# A two-helix minibinder on the DUF1320 domain-containing protein from Ascidiaceihabitans

## The two chains

The target is a DUF1320 domain-containing protein from Ascidiaceihabitans, possibly one domain of a longer chain. The binder is a 68-residue minibinder whose contacts all come from two helices.

Target sequence: MSYVTTAQMIERYGRSLLLDLTDRTDPPVGEINQSTMDVAFQTAAALIDGYLATRYRLPLNPMSDLIQPLAEKLVIYDLHTYTPDQKITDEHKNAIATLKLIADGTLRLPSGGIEPQGTGGTGAQSTDRDREMTPDKLSGFI

Starting binder: DDDDARDFRKELIIILYQIFQALRRELEKELDRNANNFSSQELHELREIIRNFLAVILRRAIERLRAQ

The predicted pose of the binder on its target:
């Protein structure tokens, strides 16, 4: 799934705006066009994934509460067929800047606060050293 | 070097994203300026083509750049 849902977009921006941006047939259907929303969700997700992939294992599990607001701001900007007002434009720019901070490690995701640990199981290399004692395990007479 | 390549990929992703967003808006603006030359059905189909076509290309380009 994407980082944001249609219900979350309605909560943040209101149904009236989403109808204006997505219900563009003549005559209008009177419903938010879910296909248009899904395309915008997928585009925002691709951008977010492109920034996060070098530092986080994707998909994020669990989903970070920090990402949803960024996705909302990317999606509403994408849904505009015209230049949006300055507030939406500024929030979009700020969302991209925040993604860059997350991608470079300056800002950590709270729900993914444990970065993947590169080490395997407990004591694995120490234990395996004992098993490396084959007939030639002490080559070099050490 | 590898850090420089990753930084360049991130910059290219955002440049492509911004170019595609601007291009989509210019195509929509031009379509609206010429709307009287199309039926309502044709206008709807052209708007859907513009949005879907550009979004698919952009997503594929970003995914390719992400995959290294």

Every structure here is a model, and every effect on binding is an estimate that no experiment has yet checked.

## The site

The binder's two helices lie across a mostly helical surface of the target. One part is small and nonpolar: A46, L47, G50, Y51 and A53, with V39 and T43 nearby. Around it sit polar and charged groups: D78 beside Y77 and H80, then H92, I96, K100 and D104, and at another edge T25, D26 and N33.

In the starting model, helix 1 of the binder places I13 against the target's G50, I14 against I96, and Y17 against L47, H92 and I96, with a hydrogen bond from Y17 to H92. The binder's Q21 and R24 both reach the target's D78. Helix 2 adds S40 and H44 near D26 and T25, R51 at D78, R59 over Q42, T43 and A46, and R66 at D49 and A53. Both chains have an R24, so the text always says which one is meant. The starting design is the first reference, and each round swaps residues on whatever the reference then is.

## The far end of helix 2 and the D78 side

The first round examines R66->H on the binder. Binding to the target is predicted to be greatly diminished by it, so the reference stays. R66 sits near the end of helix 2, resting against the target's D49 and A53 and forming a salt bridge with D49. With H66 the model finds no dependable placement for the binder, so there are no new contacts to read. The old ones alone don't show why the loss is so large.

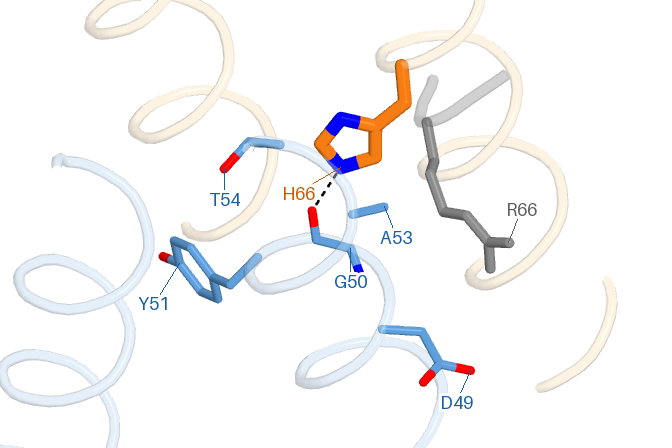
Close-up of R66->H on the binder, with the old side chain in gray, the new one in orange and the target's D49, G50, Y51, A53 and T54 in blue. In every panel, a dashed line is a polar contact in that particular model; a bond that most other predictions lack is treated as absent in the text.

Next, the binder takes E28->Q, S40->P and R51->D together. This version is predicted to engage the target less tightly than the reference does, and it isn't kept. E28 has a salt bridge with the target's R24 and touches T81; Q28 keeps only the touch on T81. S40 gives up its hydrogen bond to the target's D26, though P40 still rests against that residue. R51 begins with a salt bridge to D78, hydrogen bonds to the backbone of D78 and L79, and contact with T36 and V39. D51 loses all of these and pairs with the target's R24 instead. An acidic side chain so near the acidic D78 is a likely handicap, but the three swaps can't be separated.

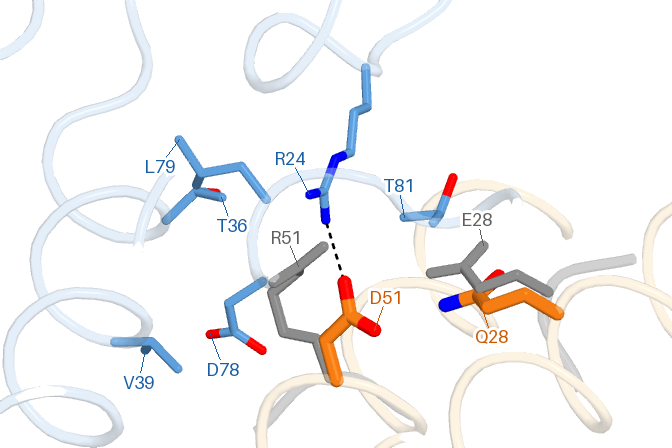
Close-up of R51->D and E28->Q on the binder, with the target's R24, T36, V39, D78, L79 and T81.

Now introduce R24->K, E48->L and I49->A, and what you get is a large predicted improvement in binding. All three are carried forward in a new reference. On helix 1, K24 keeps the salt bridge with the target's D78 and a hydrogen bond to its backbone, while the one to the backbone of H80 goes. On helix 2, E48 only grazes the target's S35, whereas L48 rests firmly against it. Position 49 has no steady contact with the target before or after. Elsewhere, the binder's K10 gains a salt bridge with the target's D104 and H44 a hydrogen bond to N33, while R51 loses its salt bridge with D78. L48 replaces a charged side chain with a nonpolar one that makes fuller contact, which may help, but no round isolates any of the three.

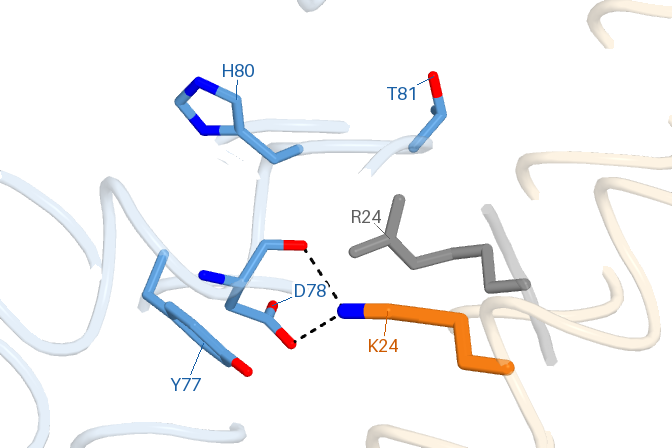
Close-up of R24->K on the binder, with the target's Y77, D78, H80 and T81.

## The G50 surface and the face of helix 2

The variant with I13->D, S40->T and L48->Y comes next, and its engagement with the target likely fades by a wide margin. The reference stands. I13 lies against the target's G50 in the middle of the nonpolar patch, and D13 has no steady contact there. T40 keeps the hydrogen bond to the backbone of D26 and the contact with T25, but no longer rests against D26. Y48 keeps S35 and adds V39. Since positions 40 and 48 hold on to most of their contacts, the charge placed at position 13 is the likeliest problem, though the round doesn't prove it.

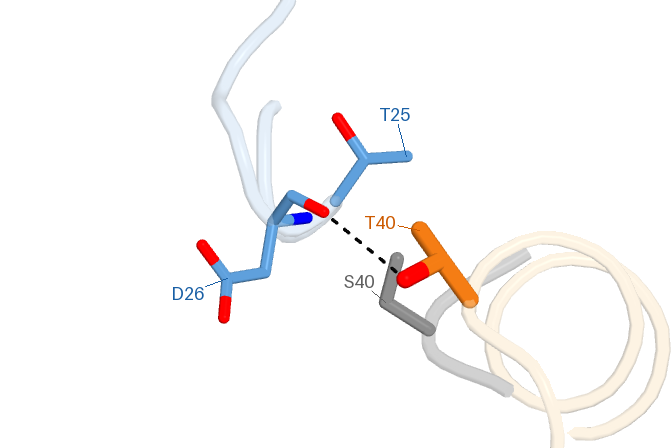
Close-up of S40->T on the binder, with the target's T25 and D26.

In the following round the swaps are D2->S, A55->I and R59->L. Binding to the target is predicted to be greatly diminished by them, and none is kept. D2 has no steady contact in either version. On helix 2, A55 only grazes the target's V39, Q42 and T43, while I55 presses against all three. L59 still touches A46, as R59 does. The binder's K10 loses its salt bridge with D104, and N52 loses its contact with V39. The local contacts look as good as before or better, so they don't explain the size of the drop.

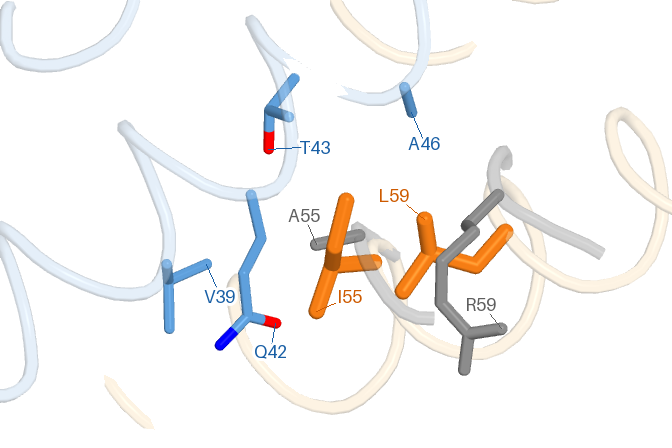
Close-up of A55->I and R59->L on the binder, with the target's V39, Q42, T43 and A46.

Position 13 returns, this time alone, as I13->V. The binder bearing it is predicted to engage the target about as tightly as the reference does, and the reference keeps its isoleucine. V13 still rests against G50 and also reaches the target's Y51. K10 gives up its salt bridge with D104 here too, and touches A103 instead. Valine is smaller than isoleucine but just as nonpolar, which probably explains why the spot accepts it.

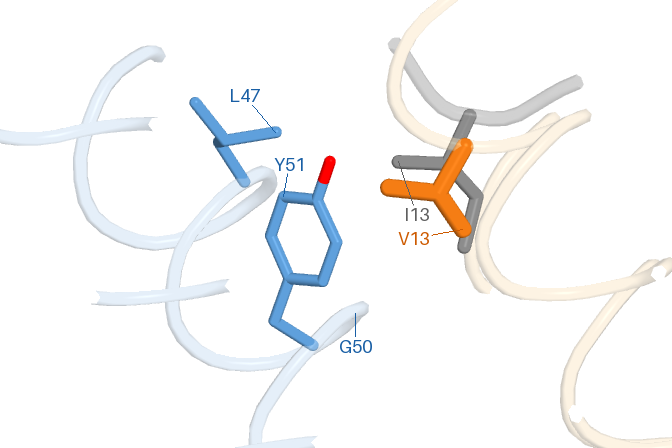
Close-up of I13->V on the binder, with the target's L47, G50 and Y51.

H44->S, A55->L and R66->L then go in together, and what you get is no clear predicted shift in binding. The reference is unchanged. S44 only grazes T25 and N33, where H44 rests against T25 and hydrogen-bonds to N33. L55 makes fuller contact with V39, Q42 and T43 than A55 does. L66 skims G50, A53 and T54, where R66 sits against the first two. The whole binder also shifts in the model, so gains and losses may be offsetting each other, and no single swap can be judged.

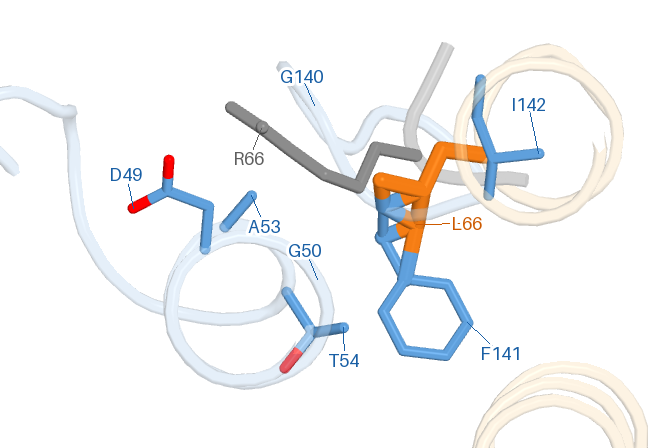
Close-up of R66->L on the binder, with the target's D49, G50, A53, T54, G140, F141 and I142.

## The middle of helix 1 and its neighbours

Y17->F removes a single hydroxyl group from the binder. The variant's engagement with the target likely fades, and by a large margin, so Y17 stays. F17 keeps the contacts with the target's L47, H92 and I96, but the hydrogen bond to H92 is gone. Because the ring's contacts are otherwise the same, the lost hydrogen bond is the most plausible cause.

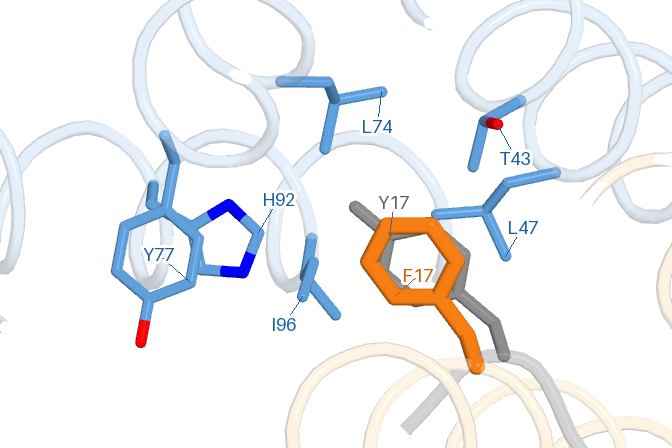
Close-up of Y17->F on the binder, with the target's T43, L47, L74, Y77, H92 and I96.

The next round combines K10->Y, R51->F and L58->I. Binding to the target is predicted to be greatly diminished by the set, and the reference stays. K10 touches Y51 and T54 and has a salt bridge with D104; Y10 moves over to D49, G50 and A53. R51 has hydrogen bonds to the backbone of D78 and L79; F51 instead lies against the target's R24, L79 and T81. I58 grazes T43 just as L58 does. The binder shifts as a whole, and I14 leaves I96 for L47 and G50. Two bulky aromatic side chains in place of charged ones may be what unseats it, but the swaps can't be told apart.

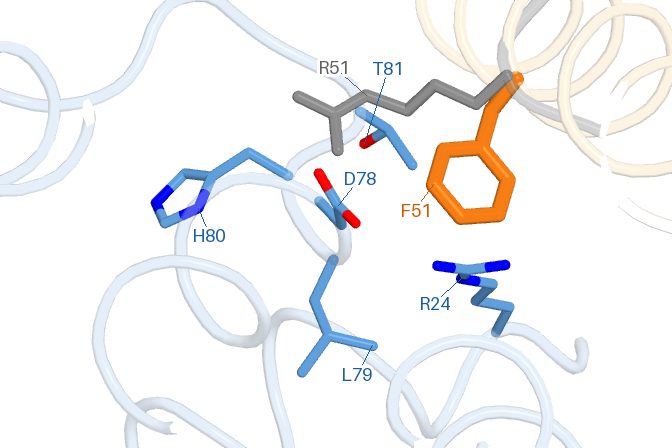
Close-up of R51->F on the binder, with the old binder laid onto the new pose and the target's R24, D78, L79, H80 and T81.

Here K10->Q, Q21->K and R51->P are examined on the binder. The resulting design is predicted to engage the target far less tightly than the reference does, and it is dropped. The swaps would remove the positive charge facing D104, put a new one near D78, and end R51's hydrogen bonds to the backbone of D78 and L79. No dependable placement emerges, so the new contacts can't be described. Proline disrupts helices, and position 51 is inside helix 2, so P51 is a reasonable suspect, though not an isolated one.

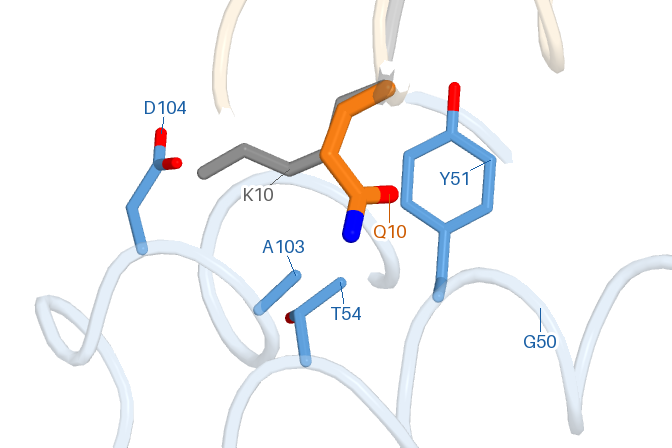
Close-up of K10->Q on the binder, with the variant laid onto the earlier design's pose and the target's G50, Y51, T54, A103 and D104.

## Around G50 and T43

R66->L now appears without companions. Introduce it, and what you get is a plain predicted improvement in binding. L66 is carried forward, joining K24, L48 and A49 in the new reference. R66 rests against the target's G50 and A53, and L66 keeps the contact with G50. Around it, L48 adds V39 and A55 adds T43, while K10 trades its salt bridge with D104 for contact with A103. A nonpolar side chain probably suits this spot beside G50 better than a charged one.

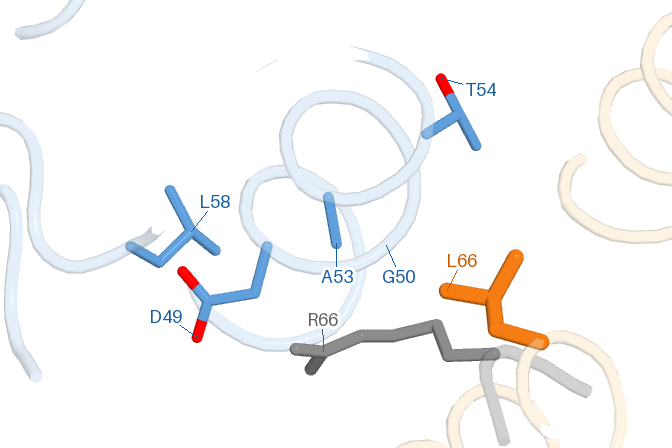
Close-up of R66->L on the binder, with the target's D49, G50, A53, T54 and L58.

Y17->V, R59->L and L66->I follow as a set. The variant's engagement with the target likely fades, again by a large margin, and the reference holds. In the reference, Y17 has its hydrogen bond to H92, R59 has a salt bridge with D49 and touches A46, and L66 sits by G50. The variant has no dependable placement. V17 can't make the tyrosine's hydrogen bond and L59 can't form a salt bridge, so either loss could matter, and the round doesn't say which.

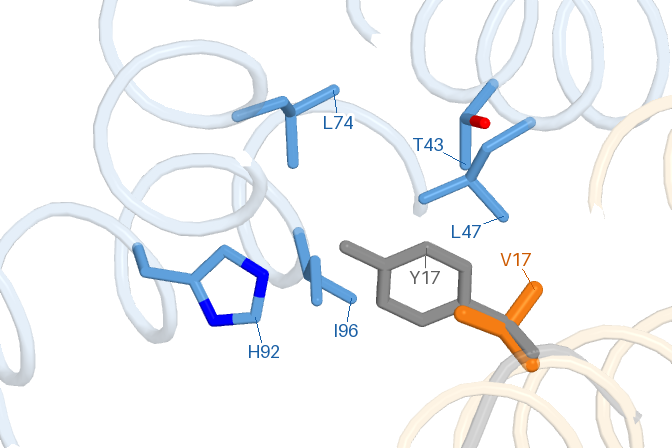
Close-up of Y17->V on the binder, with the variant laid onto the earlier design's pose and the target's T43, L47, L74, H92 and I96.

A55->L is tried on its own. Binding to the target is predicted to be diminished by it, so A55 stays. The alanine touches T43; L55 reaches V39, Q42 and T43. Meanwhile L48 and N52 both lose their contact with V39, and R47 loses T81. The larger side chain may be crowding its neighbours, so its own extra contacts bring no net benefit.

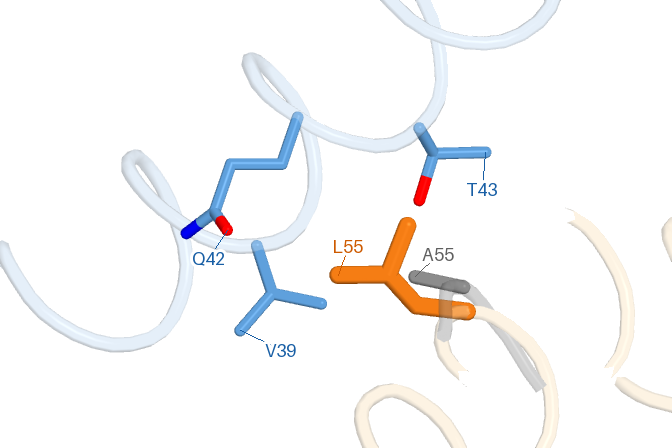
Close-up of A55->L on the binder, with the target's V39, Q42 and T43.

## Along helix 2 and back to D78

With N52->Q, the binder is predicted to engage the target about as tightly as the reference does, and the swap isn't adopted. Q52 keeps the contact with the target's V39 and adds a hydrogen bond to Q42. That extra bond doesn't translate into a predicted gain, and the contacts don't show why.

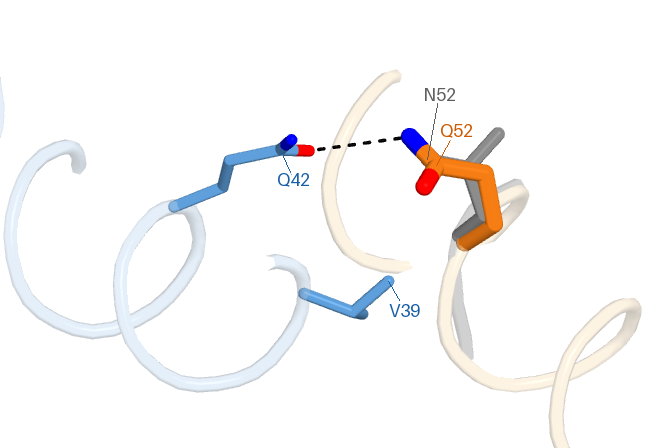
Close-up of N52->Q on the binder, with the target's V39 and Q42.

Introduce H44->E and what you get is no clear predicted shift in binding, so H44 remains. The histidine rests against T25 and hydrogen-bonds to N33. E44 keeps T25, loses N33 and forms a salt bridge with the target's R24. One polar interaction seems to stand in for another.

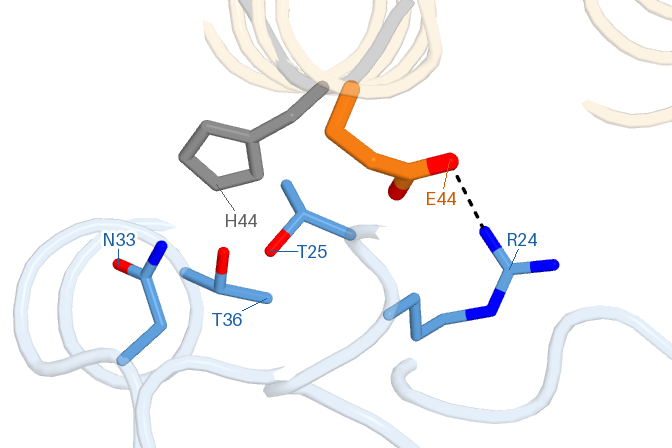
Close-up of H44->E on the binder, with the target's R24, T25, N33 and T36.

The I62->L variant's engagement with the target likely remains steady, and the reference keeps I62. Both side chains only graze A46 and L47, and the leucine no longer reaches G50. The two are alike in size and equally nonpolar, so a small effect is unsurprising.

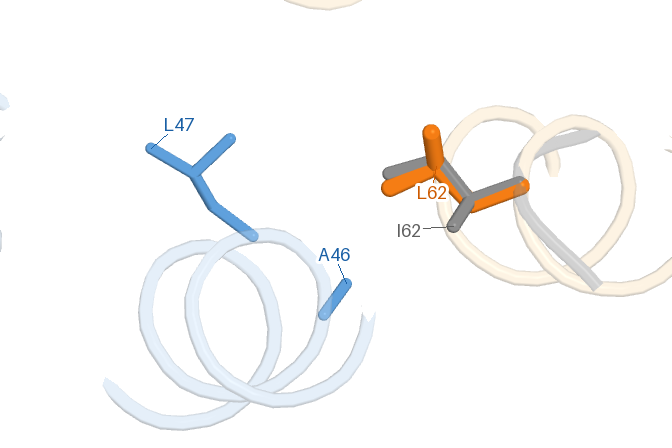
Close-up of I62->L on the binder, with the old binder laid onto the new pose and the target's A46 and L47.

Here L66->V is examined. Binding to the target is predicted to be essentially unaffected by it, and L66 stays. V66 still rests against G50. Farther off, the binder's E11 loses its salt bridge with K100, A55 loses T43 and L58 loses A46, while I14 gains contact with K100. One nonpolar side chain apparently replaces another here without much consequence.

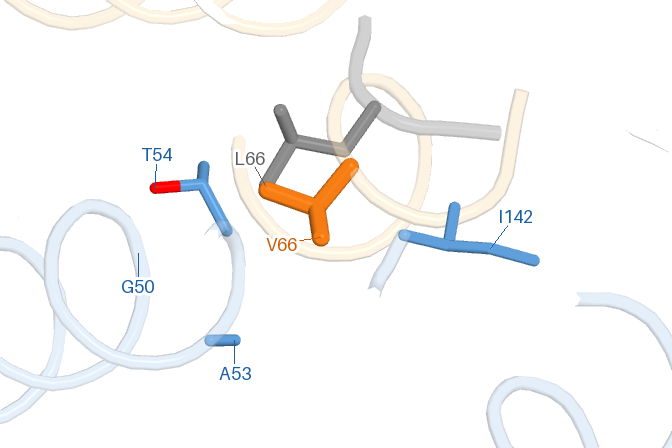
Close-up of L66->V on the binder, with the target's G50, A53, T54 and I142.

Q21->H, Q41->M and L58->Y are made together. The binder bearing them is predicted to engage the target about as tightly as the reference does, and none is carried forward. H21 exchanges the hydrogen bond to D78 for contact with Y77. M41 rests against T25, which Q41 only grazes. Y58 keeps A46 and adds L47. Against these, E11 loses its salt bridge with K100, L48 loses V39 and A55 loses T43, so the contacts gained and lost may roughly balance.

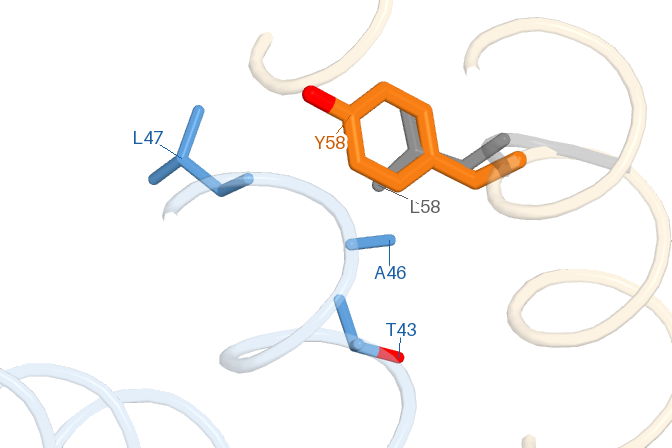
Close-up of L58->Y on the binder, with the target's T43, A46 and L47.

## The final reference

The best design overall is the one with R24->K, E48->L, I49->A and R66->L, and it is predicted to bind far better than the starting design.

Final binder: DDDDARDFRKELIIILYQIFQALKRELEKELDRNANNFSSQELHELRLAIRNFLAVILRRAIERLLAQ

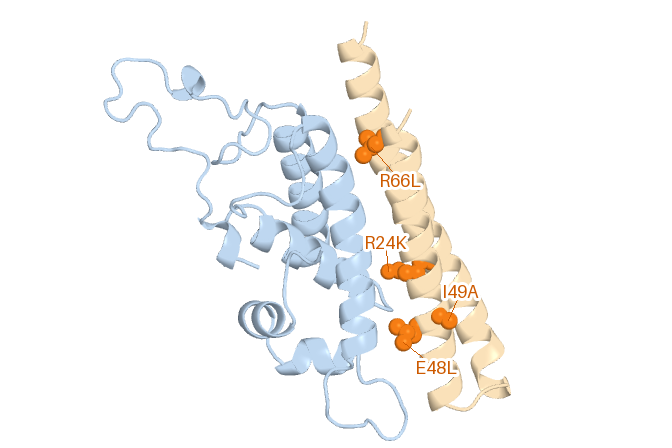
The whole final complex, with the target in pale blue, the binder in pale orange and the side chains that differ from the start as orange spheres.

## What this target wants from a binder

The predictions favor a nonpolar core over the target's G50. Position 13 accepts isoleucine or valine, while the one set that puts an aspartate there fares badly. At position 66, leucine alone beats arginine and valine matches leucine, whereas histidine in the starting design does poorly. Isoleucine at 66 appears only within a failing set, so it remains unjudged.

Position 17 asks for tyrosine. Its ring covers L47, H92 and I96, and its hydrogen bond to H92 appears to matter, because phenylalanine alone costs a great deal.

Near D78, a positive charge at position 24 makes sense, and lysine serves well in the best design, though its own share of the gain is unknown. Aspartate, phenylalanine and proline at position 51 all occur in losing sets, which favors leaving that arginine alone without proving its value. The same caution covers K10, replaced only in losing sets. Its salt bridge with D104 seems dispensable, since it vanishes in the model when R66->L brings its gain.

Along helix 2, position 55 does best small: leucine alone weakens predicted binding despite touching more of the target. Leucine at 48 belongs to the set with the largest gain, and R59 is best kept for now, since both sets that replace it with leucine fail. Positions 44, 52 and 62 tolerate the single swaps tried.

The broader lesson is that adding contacts is not enough. The predictions favor nonpolar side chains of modest size over G50, the tyrosine at H92 and positive charge near D78. They warn against acid in the nonpolar patch and extra bulk at position 55.